The binder covered a largely helical surface of its target, a segment of the Retrovirus-related Pol polyprotein from transposon TNT 1-94 of Capsicum. That surface mixed aromatic and aliphatic side chains with scattered polar ones.

Target sequence: MAPAEKSGKFMGIDFKRWQQKMFFYLTTLCLQRFTSEDAPEVPEVTSYKEHFMIVEAWKYSDFLCRNCILSSLQDDLYNVYSGTKTSKELWGALK

Starting 64-residue minibinder: MKSKKEKALDKIVIVIRGNASPNGGSWKDFFTEKKIIKLLKLHPLELSSEEYKEAAKEVIKKLN

Folding the sequences together gives this model.
């Protein structure tokens, strides 16, 4: 069950507890690293096909992580933070 | 033209392979059918519970 269920949606109260639960939930989906990870640096010796796969995997993983975090926010907080681009940016903004 | 659902399945496969490979393990060590359903629900597909189960099985088939 996602931590964002009705009574569990982040309403701006007890942020630290919510953040810990959210991080744990992301960990169960193998998405937690995107809260602190920058876009990958791909070595120049990497083939074009391999480069594409690495970048695409990161981009979509970050997309899912960001959506997971956003879906756990109450609607008015969602609107405030929906303009962020990456999970790292979003996670950092939610101080 | 690929459907919205087919695009989502392909992207989920990419996510699973990308996140399993850096850890040095098989995707099976990290992802169950239930977790794949949860990943799919992060993509707004508006599927029924049964349709999500079938979609997750398709993802598993693509991974194998």
């Amino acid at each position: 069950m996602a931590p964002a269920e009705k009574s569990g949606k982040f309403m701006g109260i007890d942020f630290k507890r919510w953040q810990q639960k959210m991080f744990f939930y992301l960990t169960t989906l193998c998405l937690q690293r995107f809260t602190s990870e920058d876009a990958p640096e791909v070595p120049e010796v990497t083939s074009y096909k391999e480069h594409f796969m690495i970048v695409e995997a990161w981009k979509y993983s970050d997309f899912l992580c960001r959506n997971c975090i956003l879906s756990s926010l109450q609607d008015d907080l969602y609107n405030v933070y929906s303009g962020t681009k990456t999970s790292k940016e979003l996670w950092g903004a939610l101080k | 033209m690929k459907s919205k659902k087919e695009k989502a399945l392909d992207k989920i496969v990419i996510v699973i392979r990308g996140n399993a490979s850096p850890n040095g393990g098989s995707w099976k060590d990290f992802f169950t059918e239930k977790k794949i359903i949860k990943l799919l629900k992060l993509h707004p597909l508006e599927l029924s519970s049964e349709e999500y189960k079938e979609a997750a099985k398709e993802v598993i088939k693509k991974l194998n």

All structures and changes in binding were computed, not measured. The binder's first helix lay along target A57, Y60, S61 and L64, a loop met target C30, and the second helix reached target L29 and C68. Each variant was built on and compared with the baseline, the best design up to that point. Mutations always refer to the binder.

## Variant 1: G18→Y

G18, in the first helix, only grazed target R33 and A57. Predicted affinity improved after G18→Y, and this became the baseline. The tyrosine lay against target R33, F34, A57 and W58 and hydrogen-bonded to R33. Filling vacant space beside aromatic residues probably outweighed the loss of binder I12's contact with target L64 and binder N19's hydrogen bond to target R33.

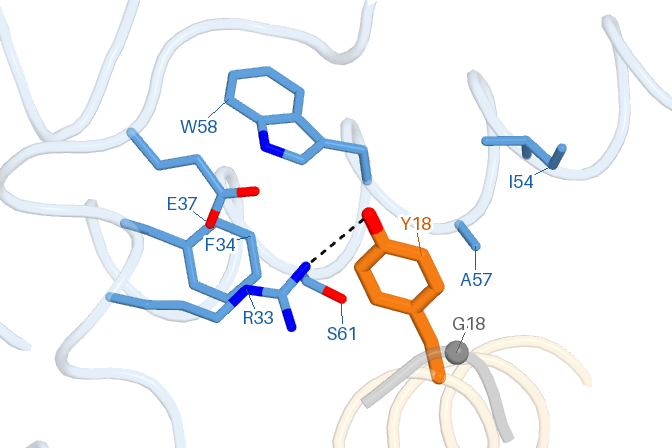
G18→Y near target R33, F34, A57 and W58, with the old residue gray, the new one orange and target residues blue. Throughout, dashed lines are the polar contacts of just the one model drawn; some don't hold up in repeat predictions, and the text doesn't count them.

## Variant 2: I12→T/Y18→I/N19→L

I12 brushed target Y60 and L64, Y18 held its new site, and N19 touched target F34 and hydrogen-bonded to S61. Predicted binding went down sharply. No reliable bound arrangement emerged. Losing both the ring and the amide was a plausible cause, but the mutations were not separated.

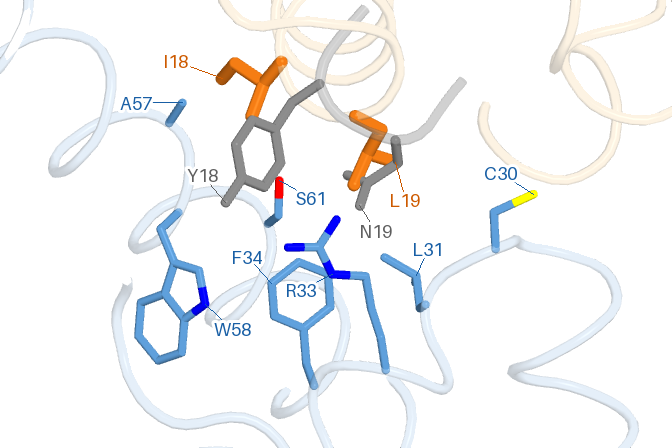
Y18→I/N19→L near target R33, F34, W58 and S61.

## Variant 3: L42→N/H43→A/L45→F

L42 touched target L64 and C68, with a backbone hydrogen bond to N67; H43 hydrogen-bonded to target Y60; L45 had no stable partner. The computed consequence for complex formation was negligible, and the baseline stood. N42 kept the backbone bond and added one to the backbone of target C68, while binder P44 reached target F63. These gains may have offset A43's scant contact; F45 stayed unengaged.

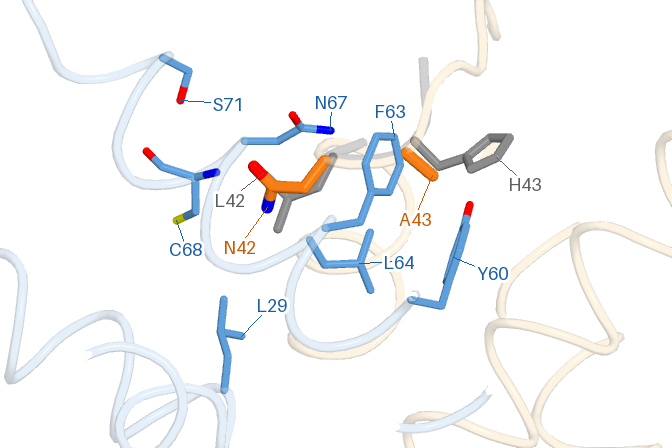
L42→N/H43→A near target Y60, L64, N67 and C68.

## Variant 4: K35→Q

K35, in the second helix, touched target T28 and L29 and hydrogen-bonded to the T28 backbone. K35→Q was predicted to be neutral and was not kept. Glutamine preserved that bond and the L29 contact, suggesting that the positive charge was dispensable.

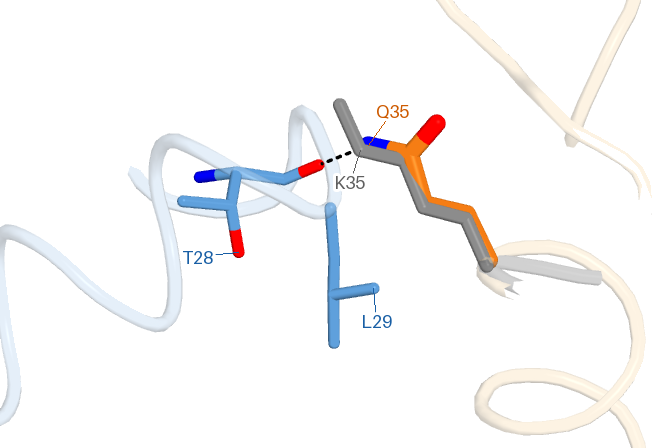
K35→Q beside target T28 and L29.

## Variant 5: K34→E

Binder K34 had no persistent target contact. Modelled affinity was essentially unchanged after the charge reversal, which was not retained. Glutamate also lacked a partner, although binder L39 settled against target L29.

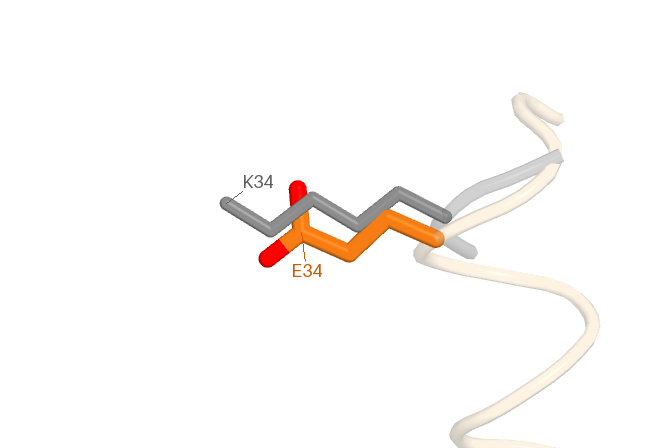
K34→E, with no target residue near enough to draw.

## Variant 6: V15→Q/F31→Y

V15 sat against target Y60, S61 and L64, and binder loop residue F31 against target C30. Predicted binding fell steeply, and the complex could not be modelled with confidence. Both mutations added polarity at largely nonpolar contacts, so either could have contributed.

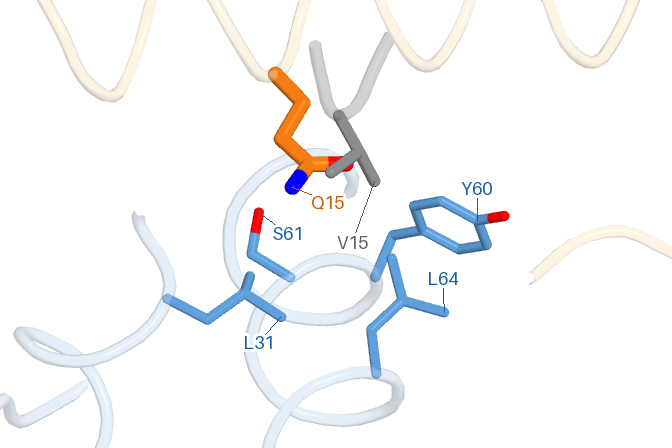
V15→Q near target L31, Y60, S61 and L64.

## Variant 7: V15→M/L42→Y/H43→M

V15 and L42 both touched target L64, and H43 hydrogen-bonded to target Y60. The set made little difference to computed complex formation and was not adopted. M15 met target L31, S61 and L64; Y42 hydrogen-bonded to target Y25 and kept the backbone bond to N67; M43 traded Y60 for target F63 and L64. The region apparently accommodated larger hydrophobic groups without net benefit.

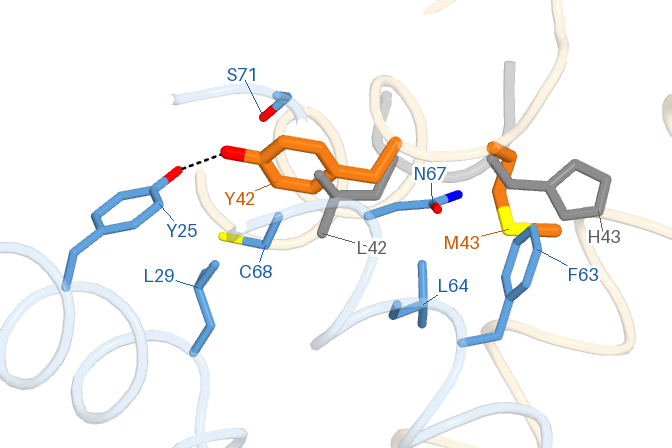
L42→Y/H43→M near target Y25, F63, L64 and N67.

## Variant 8: K11→W/Y18→E/N19→Y

K11 rested on target Y60, while Y18 and N19 both touched target F34. The combination was predicted to be strongly detrimental. W11 spread across target M53, E56, A57 and Y60, but E18 only skimmed A57, and Y19 contacted target C30 and R33 without the S61 hydrogen bond. Losses at 18 and 19 probably outweighed the broader contact at 11.

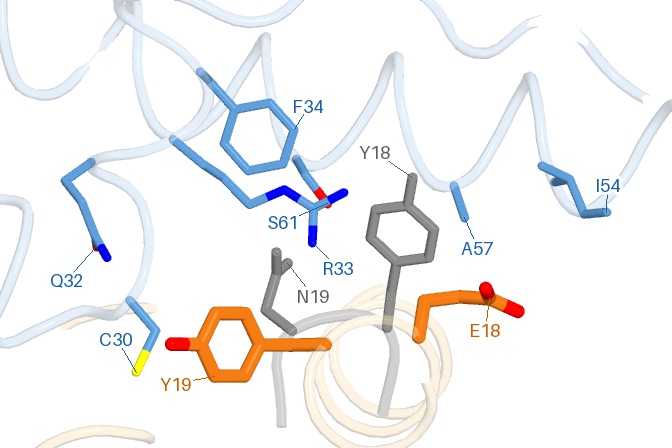
Y18→E/N19→Y near target C30, R33, F34 and A57.

## Variant 9: K62→M

K62, in the third helix, did not engage the target. Predicted affinity remained about the same, and the baseline was retained. Methionine likewise found no partner, consistent with a position outside the interface.

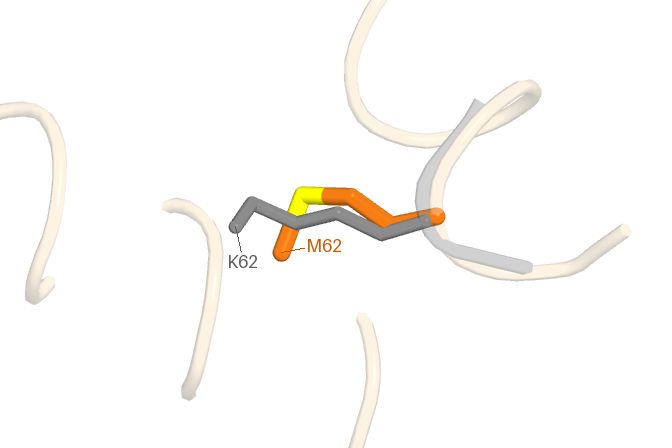
K62→M, with no target residue within drawing range.

## Variant 10: D10→E

D10, in the first helix, made no lasting target contact. Computed binding stayed put, so the mutation was dropped. The longer glutamate had the same charge and still did not engage the target.

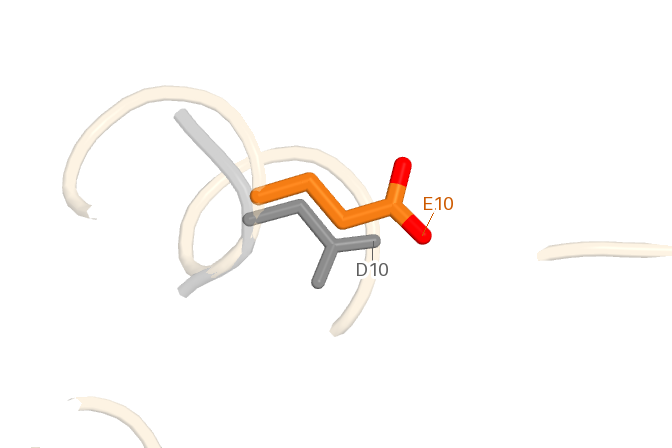
D10→E, with no target residue close enough to show.

## Variant 11: N19→W/F30→W

N19 hydrogen-bonded to target S61 and touched F34, and binder F30 touched target C30. The predicted consequence for complex formation was a loss. W30 kept its contact, and W19 reached widely, including to target P40, I54 and W58. However, binder Y18 lost target F34, W58 and its hydrogen bond to R33, suggesting that W19 competed for the tyrosine's site.

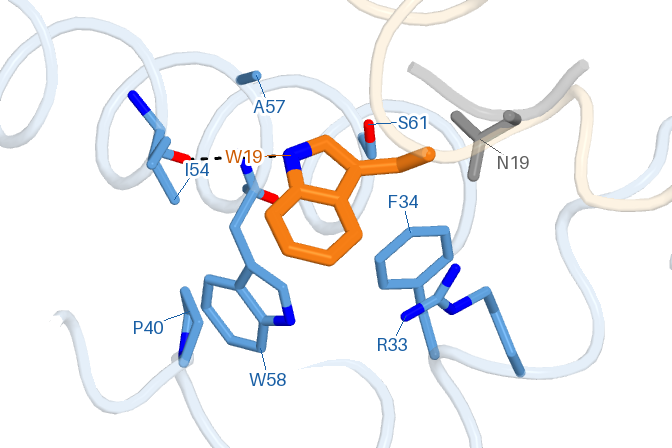
N19→W among target R33, F34, P40, I54 and W58.

## Variant 12: N19→D/L39→Y

N19 supplied the hydrogen bond to target S61, and L39 lightly touched target L29, L31 and L64. The pair was predicted to be highly detrimental. No dependable model of the complex resulted, leaving it unclear whether the new charge, the added bulk or both were responsible.

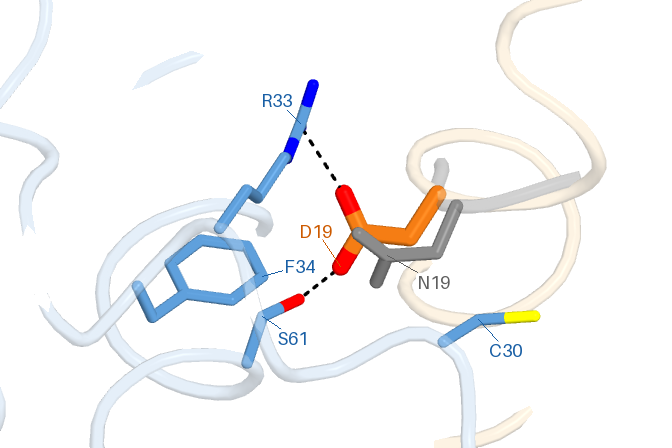
N19→D near target R33, F34 and S61.

## Variant 13: K11→F/N19→E

K11 contacted target Y60, and N19 target F34 and S61. Modelled affinity was greatly reduced. F11 kept Y60, and E19 formed a salt bridge with target R33, but the S61 bond disappeared and binder Y18 lost target F34. The ion pair apparently did not compensate, although F11 could not be ruled out as a cause.

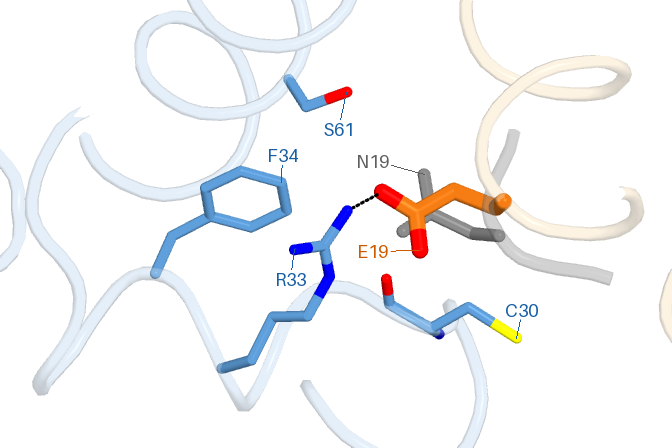
N19→E beside target R33, F34 and S61.

## Variant 14: K7→I/P22→L/F30→L

K7 and P22, in the first helix, lacked stable partners, while binder F30 touched target C30. Predicted binding went up, and all three mutations entered the baseline. L22 lay against target R33, L30 kept C30, and I7 remained unengaged. Binder I12 regained target L64, while binder Y18 lost its hydrogen bond to target R33. Covering the arginine's aliphatic stem or removing a helical proline may have helped, but neither was tested alone.

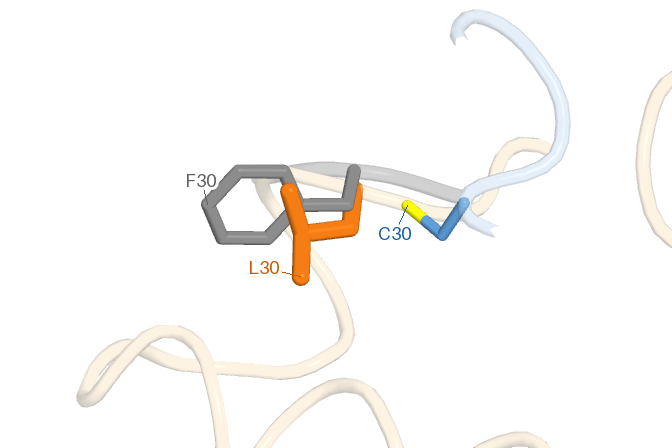
F30→L beside target C30.

## Variant 15: K38→Q

K38, in the second helix, lay along target Y25 and L29. The mutation made no appreciable difference to computed complex formation and was not kept. Glutamine replaced those contacts with a hydrogen bond to Y25, apparently an even exchange.

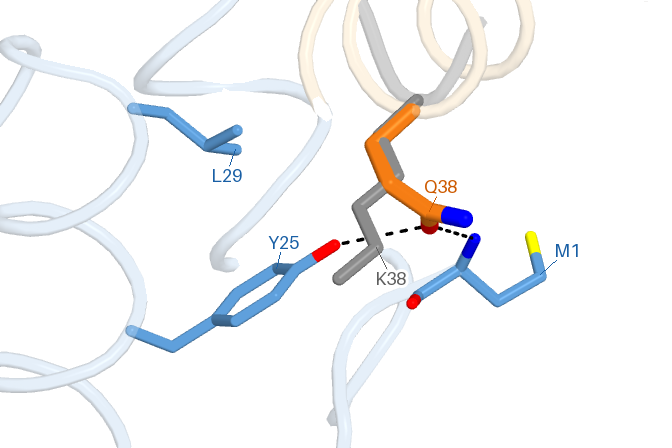
K38→Q near target Y25 and L29.

## Variant 16: V15→I/Y18→S

V15 contacted target Y60, S61 and L64, and Y18 target F34, A57 and W58. The pair was predicted to be detrimental. I15 retained Y60 and L64, but S18 had no steady partner. Vacating the aromatic site was the likelier cause, despite new contacts from binder N23 to target C30 and Q32.

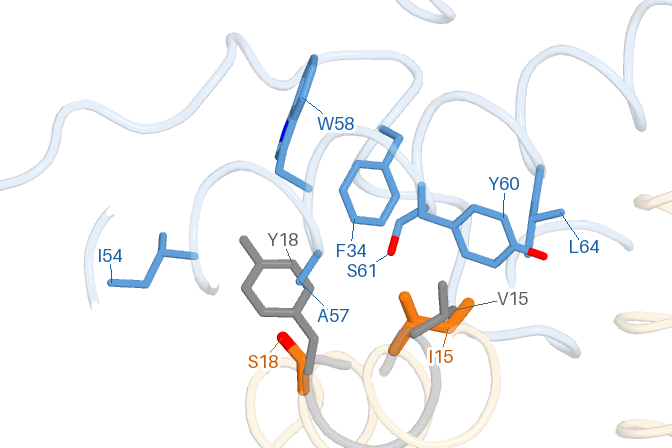
V15→I/Y18→S near target F34, W58, Y60 and L64.

## Variant 17: V15→N

V15 occupied the patch formed by target Y60, S61 and L64. Predicted affinity was reduced after this single mutation. N15 kept Y60 and L64 and hydrogen-bonded to S61, while binder N19 lost both S61 and F34 on the target. The new amide probably displaced an existing bond while making the patch less hydrophobic.

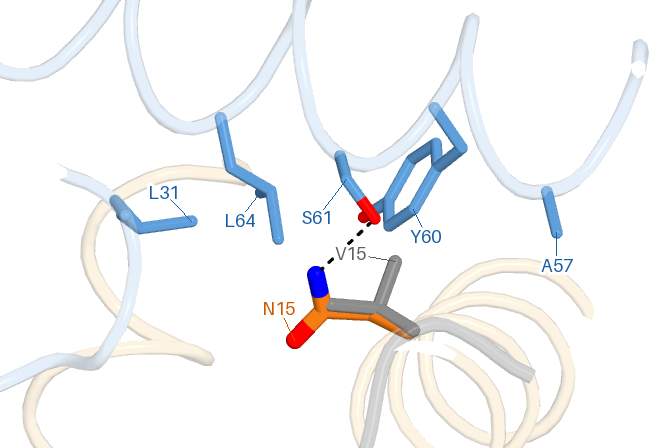
V15→N beside target Y60, S61 and L64.

## Variant 18: Y18→G/F31→Y

Y18 lay against target F34, A57 and W58, and binder F31 against target C30. Computed binding went down. Y31 preserved its contact, whereas G18 made none, and binder N19 lost target F34 and S61. This agreed with variant 1 in pointing to the ring at 18, although a contribution from Y31 remained possible.

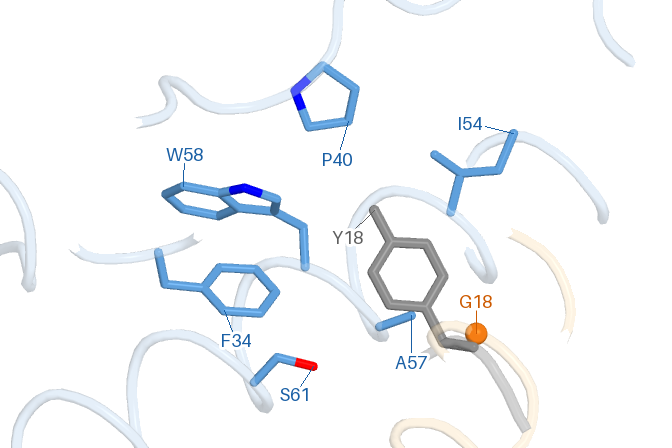
Y18→G near target F34, A57 and W58.

## Variant 19: D29→E/H43→M

Both residues lay in binder loops: D29 had no stable partner, and H43 by now only brushed target F63 and L64. The predicted consequence for complex formation was a gain, and both mutations were kept. E29 remained unengaged, M43 nestled against F63 and L64, and binder P44 and I14 gained target F63 and Y60, respectively. Better hydrophobic coverage was a plausible reason, but M43 was never isolated and had accompanied no net gain in variant 7.

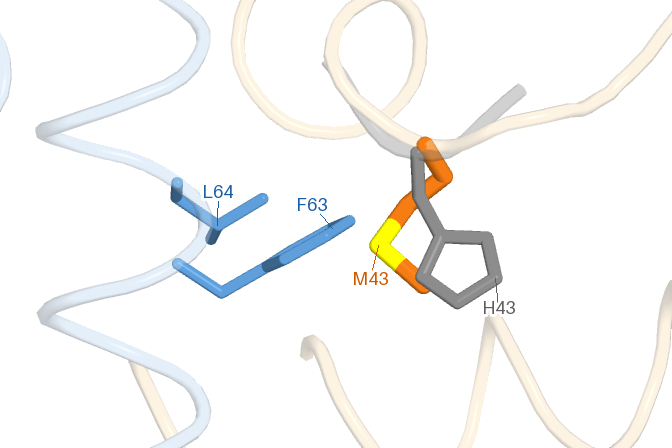
H43→M beside target F63 and L64.

## Final design and target preferences

The best design was variant 19, carrying K7→I/G18→Y/P22→L/D29→E/F30→L/H43→M. Its interface was modelled with confidence, and its predicted binding was far better than that of the starting design.

Final sequence: MKSKKEIALDKIVIVIRYNASLNGGSWKELFTEKKIIKLLKLMPLELSSEEYKEAAKEVIKKLN

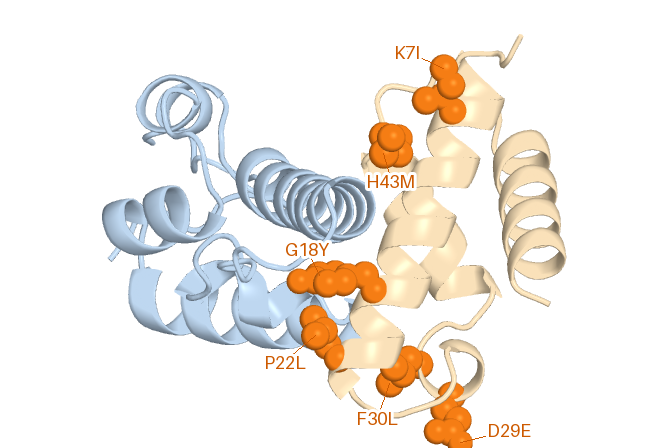
The final complex, with the target pale blue, the binder pale orange and side chains that differ from the start as orange spheres.

The predictions favored a hydrophobic interface anchored by the binder's first helix: tyrosine at 18 against target F34, A57 and W58, a nonpolar residue such as valine at 15 against target Y60 and L64, and asparagine at 19 bonded to target S61. Leucine at 22 over target R33 and methionine at 43 over target F63 and L64 were favored only as parts of combinations. Hydrophobic binder residues 30 and 31 covered target C30, while positions 35 and 38, near target L29, accepted lysine or glutamine. Position 42 kept its backbone bond to target N67 with leucine, asparagine or tyrosine.

The predictions argued against polar amides at 15, small or acidic residues at 18, and replacing N19, though N19 was only ever changed alongside other positions. New hydrogen bonds, salt bridges or bulk did not bring a predicted gain when they disturbed the packing of Y18 or the hydrogen bond from N19 to target S61.